The target is a bacterial EthD domain-containing protein, and the site is a largely helical patch of its surface.

Target sequence: MIKTIGLLTRKDDWTHEQFMKHWVEVHAPLAHAVPGLRRYVQNHIKGERTRADIPATEVAIDGIAELWFDDQAALEAAAQTPEMKALHADGAKFIGRIRSYVIDEKTVIG

Starting binder, an 81-residue minibinder: DEEAEESLEIVLSSLERKDPGLAEEARRLRREKEESGEKSMREIAKEVIREAKELVRKSGLSEEDKRYALKYFQYFLNELN

The site includes the target's Val26, Pro29, Leu30, His32 and Ala33, the loop residue Pro35, and Pro82, Glu83, Ala86, Asp90 and Lys93. The binder faces it with helices 1 and 4. All structures and effects here come from a prediction model, and real binding may differ. Each candidate is made from and compared with the reference, the best design so far, and every substitution is in the binder.

Is predicted binding to the target worse or better with Y68E?

Result: Neither; it is essentially unchanged, so the starting design remains the reference. In helix 4, Tyr68 lies against the target's Pro29 and His32, while the smaller, charged Glu68 keeps only His32. The ring's contact with Pro29 appears dispensable.

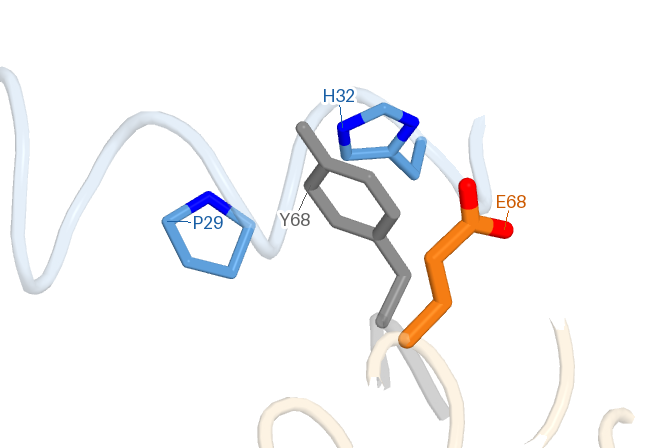
Y68E near the target's Pro29 and His32, with the old side chain gray, the new one orange and target residues blue. Throughout, dashed lines are the polar contacts of just the one model drawn; a bond that most other predictions lack is treated as absent in the text.

True or false: R17Y weakens the binder's predicted hold on the target.

Result: True, and the candidate is set aside. Arg17, in helix 1, rests on the target's Pro35 and forms a salt bridge with Glu83. With tyrosine, the model cannot place the binder reliably, plausibly because a neutral ring cannot replace that charge pairing.

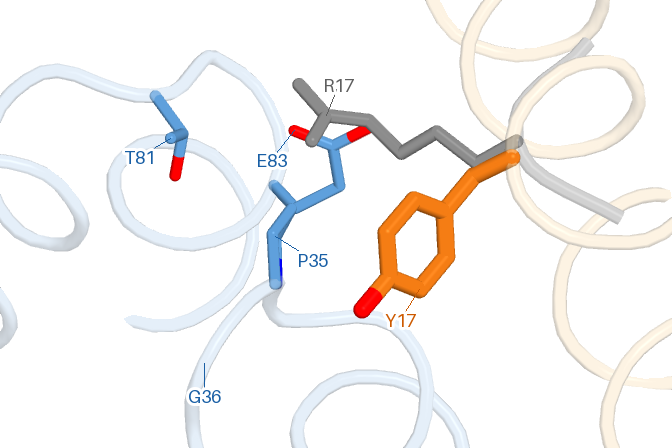
R17Y beside the target's Pro35 and Glu83.

Is Y75L predicted to be a gain-of-affinity substitution?

Result: No, it reduces predicted affinity and is dropped. Tyr75, in helix 4, nestles against the target's Val26, Leu30 and Asp90 and hydrogen bonds to Lys93. Leucine is hydrophobic but shorter and has no hydroxyl, either of which could explain why the binder's position becomes uncertain.

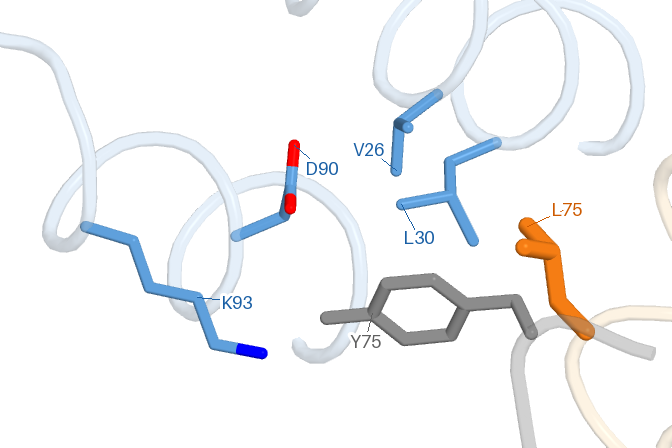
Y75L among the target's Val26, Leu30, Asp90 and Lys93.

Would you expect E6Q to help this binder engage the target?

Result: No, modelled engagement seems unaffected, and the reference stands. Glu6, in helix 1, makes a salt bridge with the target's Lys85, whereas neutral Gln6 has no lasting contact. The bridge seems to add little, as is common for charge pairs exposed to water.

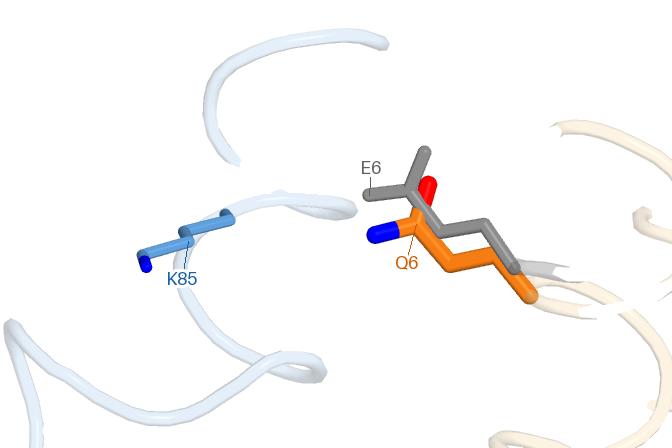
E6Q near the target's Lys85.

Does E64I make computed binding worse or better?

Result: Worse, so Glu64 stays. This helix 4 residue only grazes the target's His32, yet with isoleucine no dependable binding arrangement emerges. So light a contact does not explain the loss, though isoleucine's branching near the backbone may suit the helix less well.

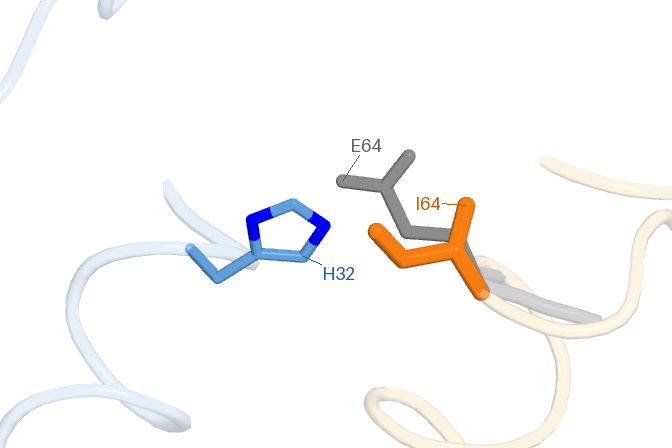
E64I near the target's His32.

True or false: Y75F makes this a weaker binder in the model.

Result: True, and it is discarded. Phenylalanine retains the ring that meets the target's Val26, Leu30 and Asp90, removing only the hydroxyl, yet the modelled complex becomes unreliable. Since leucine also lacks that group, both results suggest that the hydrogen bond to Lys93 matters.

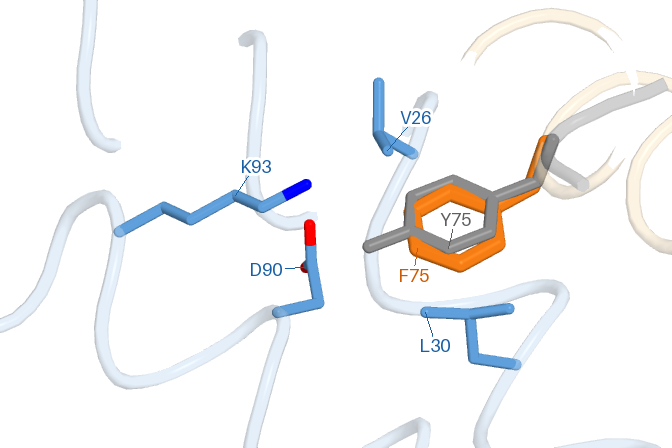
Y75F among the target's Val26, Leu30, Asp90 and Lys93.

Does F76E bring a gain in predicted affinity?

Result: No, predicted affinity falls, and Phe76 is retained. Its ring, on helix 4, covers the target's small, nonpolar Ala86. The glutamate candidate has no well-defined placement, probably because a charge is costly to bury against a surface offering it no partner.

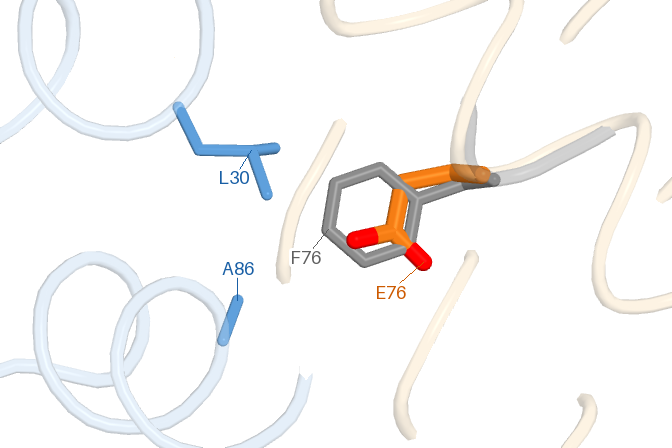
F76E laid onto the earlier design's pose, with the target's Leu30 and Ala86.

Would you expect Y68P to help engagement?

Result: No, it should hinder engagement, and the reference is kept. The model no longer settles on how the proteins meet. Tyr68 touches the target's Pro29 and His32, but glutamate is tolerated here, so the likelier cause is proline itself, which lacks a backbone amide hydrogen and can distort helix 4.

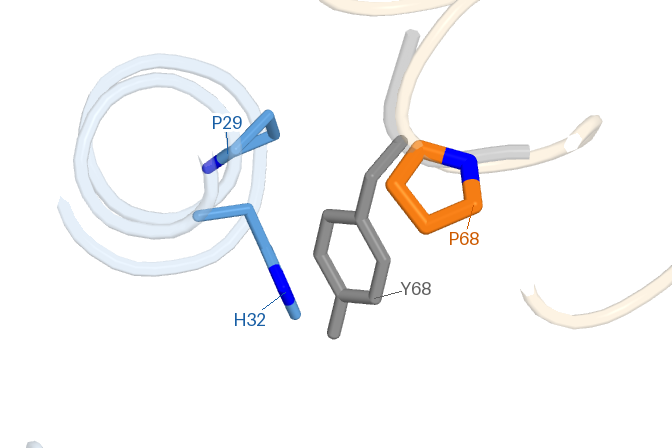
Y68P near the target's Pro29 and His32.

Is predicted binding worse or better with Y75R and F76V together?

Result: Worse; neither is adopted, and the binder's position is in doubt. Arginine replaces the ring lying on the target's Val26 and Leu30 and could bring positive charge near Lys93, while valine offers less surface to cover Ala86. Either or both may be responsible.

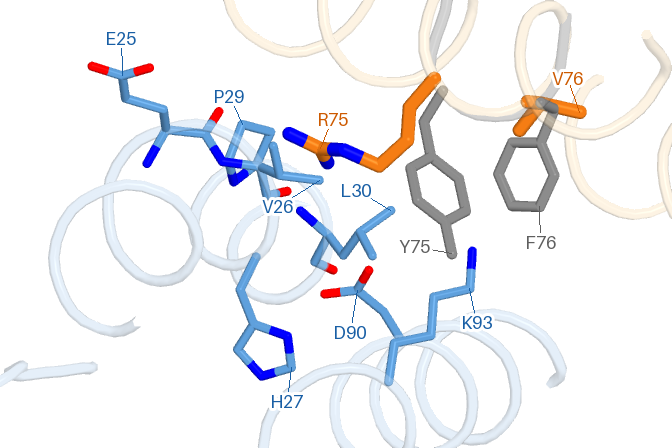
Y75R and F76V laid onto the earlier design's pose, with target residues including Val26, Leu30, Asp90 and Lys93.

True or false: E6D weakens predicted binding.

Result: False; it barely shifts, and the reference stands. Aspartate keeps the negative charge but is one carbon shorter, and the salt bridge to the target's Lys85 disappears. As with glutamine, losing it seems to cost little.

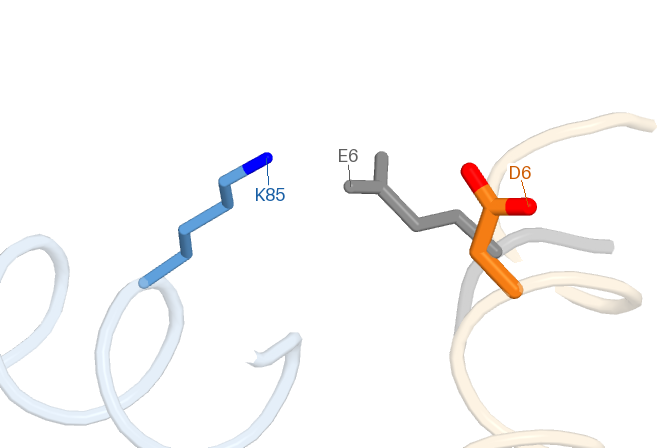
E6D near the target's Lys85.

Is S14N a gain-of-affinity substitution in the model?

Result: Yes, predicted affinity improves, and this candidate becomes the reference. Ser14, in helix 1, has no consistent contact with the target, while the longer Asn14 just brushes Ala33. It may fill a little space at the interface, but that faint touch hardly explains the gain.

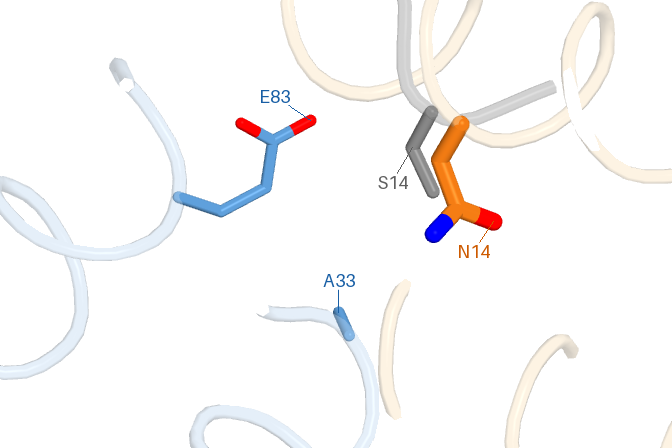
S14N near the target's Ala33 and Glu83.

Should R17E help this binder engage the target?

Result: No, it is expected to hinder engagement and is left out. Arg17 pairs with the target's Glu83, and glutamate would put like charges together; the model finds no convincing arrangement. Taken with the tyrosine result, this suggests that the position needs its positive charge.

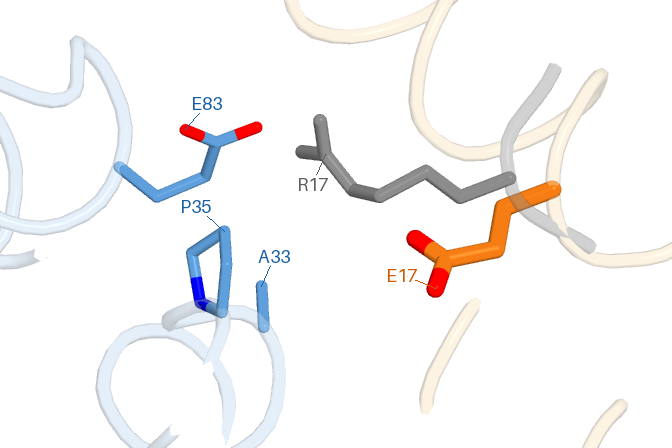
R17E near the target's Ala33, Pro35 and Glu83.

Do Y72Q and F76Y together make computed binding worse or better?

Result: Far worse, and both are dropped. In helix 4 of the reference, Tyr72 sits on the target's Leu30 and Ala33, and Phe76 on Leu30 and Ala86. The candidate cannot be positioned with confidence. Both substitutions bring polar groups to a nonpolar patch, a plausible cause, but their effects cannot be separated.

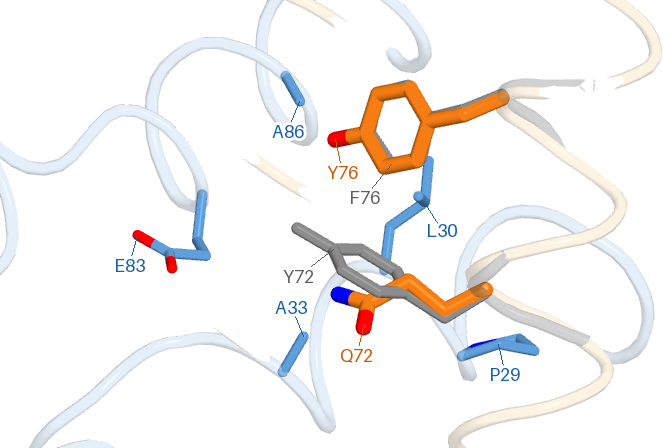
Y72Q and F76Y laid onto the earlier design's pose, with target residues including Leu30, Ala33 and Ala86.

True or false: combining L15M and K71R weakens predicted binding.

Result: False, predicted binding strengthens, and both enter the new reference. Position 15, in helix 1, makes no regular target contact as leucine or methionine. In helix 4, Arg71 leans on the target's Pro29 just as Lys71 does, keeping a long, positive side chain there. These unchanged contacts do not explain the gain, and neither substitution can be credited alone.

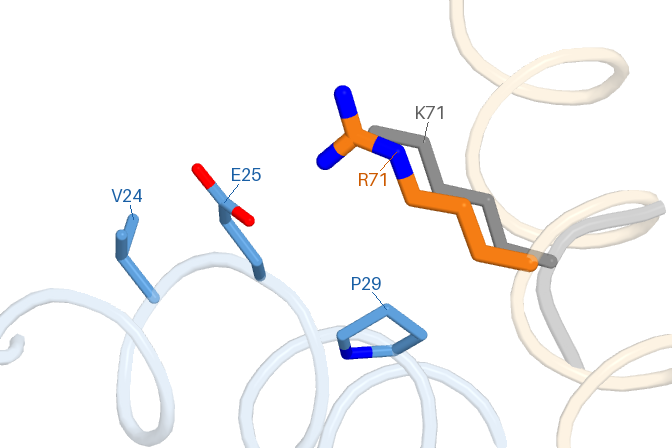
K71R near the target's Val24, Glu25 and Pro29.

Is Y72M predicted to increase affinity?

Result: Yes, predicted affinity improves greatly, making this the reference. Met72 touches the same target residues as Tyr72 does in the preceding reference: Pro29, Leu30 and Ala33. Elsewhere, the binder's Glu6 gains contact with the target's Pro82, and its Ile10 with Glu83. Flexible, nonpolar methionine may fit the patch more closely than a rigid ring, letting helix 1 settle against the target.

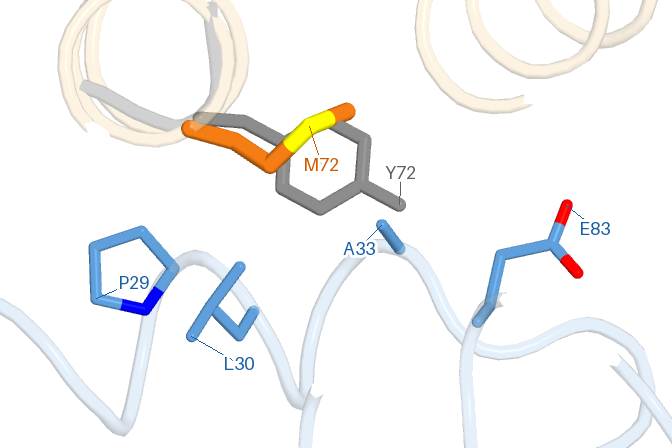
Y72M with the target's Pro29, Leu30, Ala33 and Glu83.

Would you expect E6D with E64M to help engagement?

Result: No, the pair should hinder it severely, and the reference holds. Asp6 loses the contact that Glu6 makes with the target's Pro82, and Met64 loses Glu64's faint touch on His32. E6D alone is harmless in the starting design, but Glu6 now has a different partner, so either substitution could be responsible.

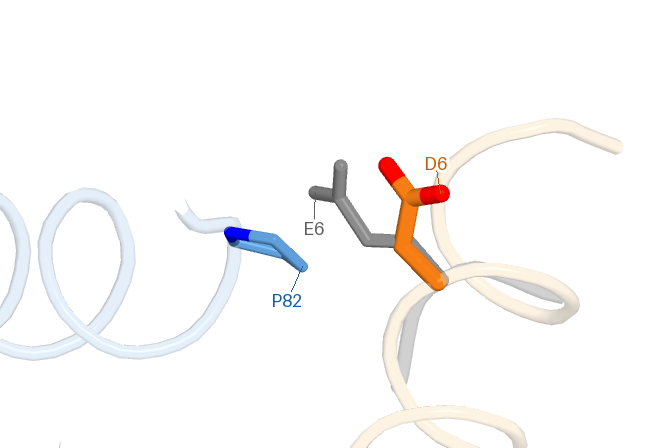
E6D near the target's Pro82.

The best design overall carries S14N, L15M, K71R and Y72M. Its predicted binding is far better than the starting design's, and its interface is modelled with confidence.

Final sequence: DEEAEESLEIVLSNMERKDPGLAEEARRLRREKEESGEKSMREIAKEVIREAKELVRKSGLSEEDKRYALRMFQYFLNELN

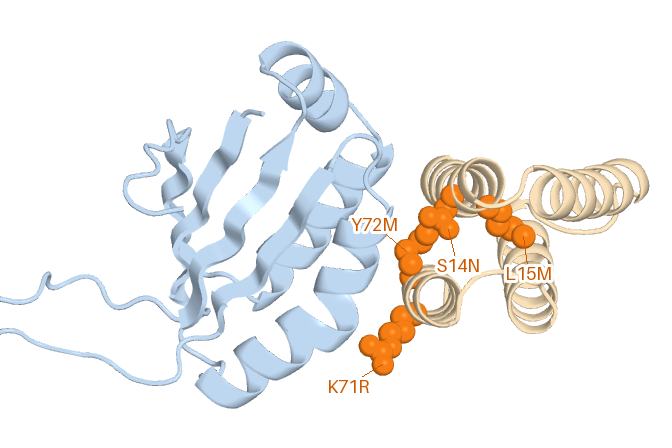
The final complex, with the target pale blue, the binder pale orange and side chains that differ from the start as orange spheres.

For this target, the predictions favor a nonpolar center on binder helix 4: flexible Met72 against the target's Pro29, Leu30 and Ala33, and Phe76 over Leu30 and Ala86. Beside them, position 75 appears to need tyrosine, with its ring on Val26 and Leu30 and a hydrogen bond to Lys93. The binder's Glu79 also pairs with Lys93, though no candidate tests it.

On helix 1, the predictions favor positively charged Arg17, which in the final design pairs with the target's Glu83, rests on Pro35 and hydrogen bonds to the backbone of Ala33. They also favor asparagine at binder position 14, and Met15 with Arg71 as a pair. Position 68 tolerates glutamate, and position 6 is forgiving in the starting design, but Glu6 and Glu64 are safest kept in the final one. The predictions argue against proline at 68, isoleucine at 64, a negative charge at 76, added polarity at 72 and 76 together, and losing either the charge of Arg17 or the hydroxyl of Tyr75.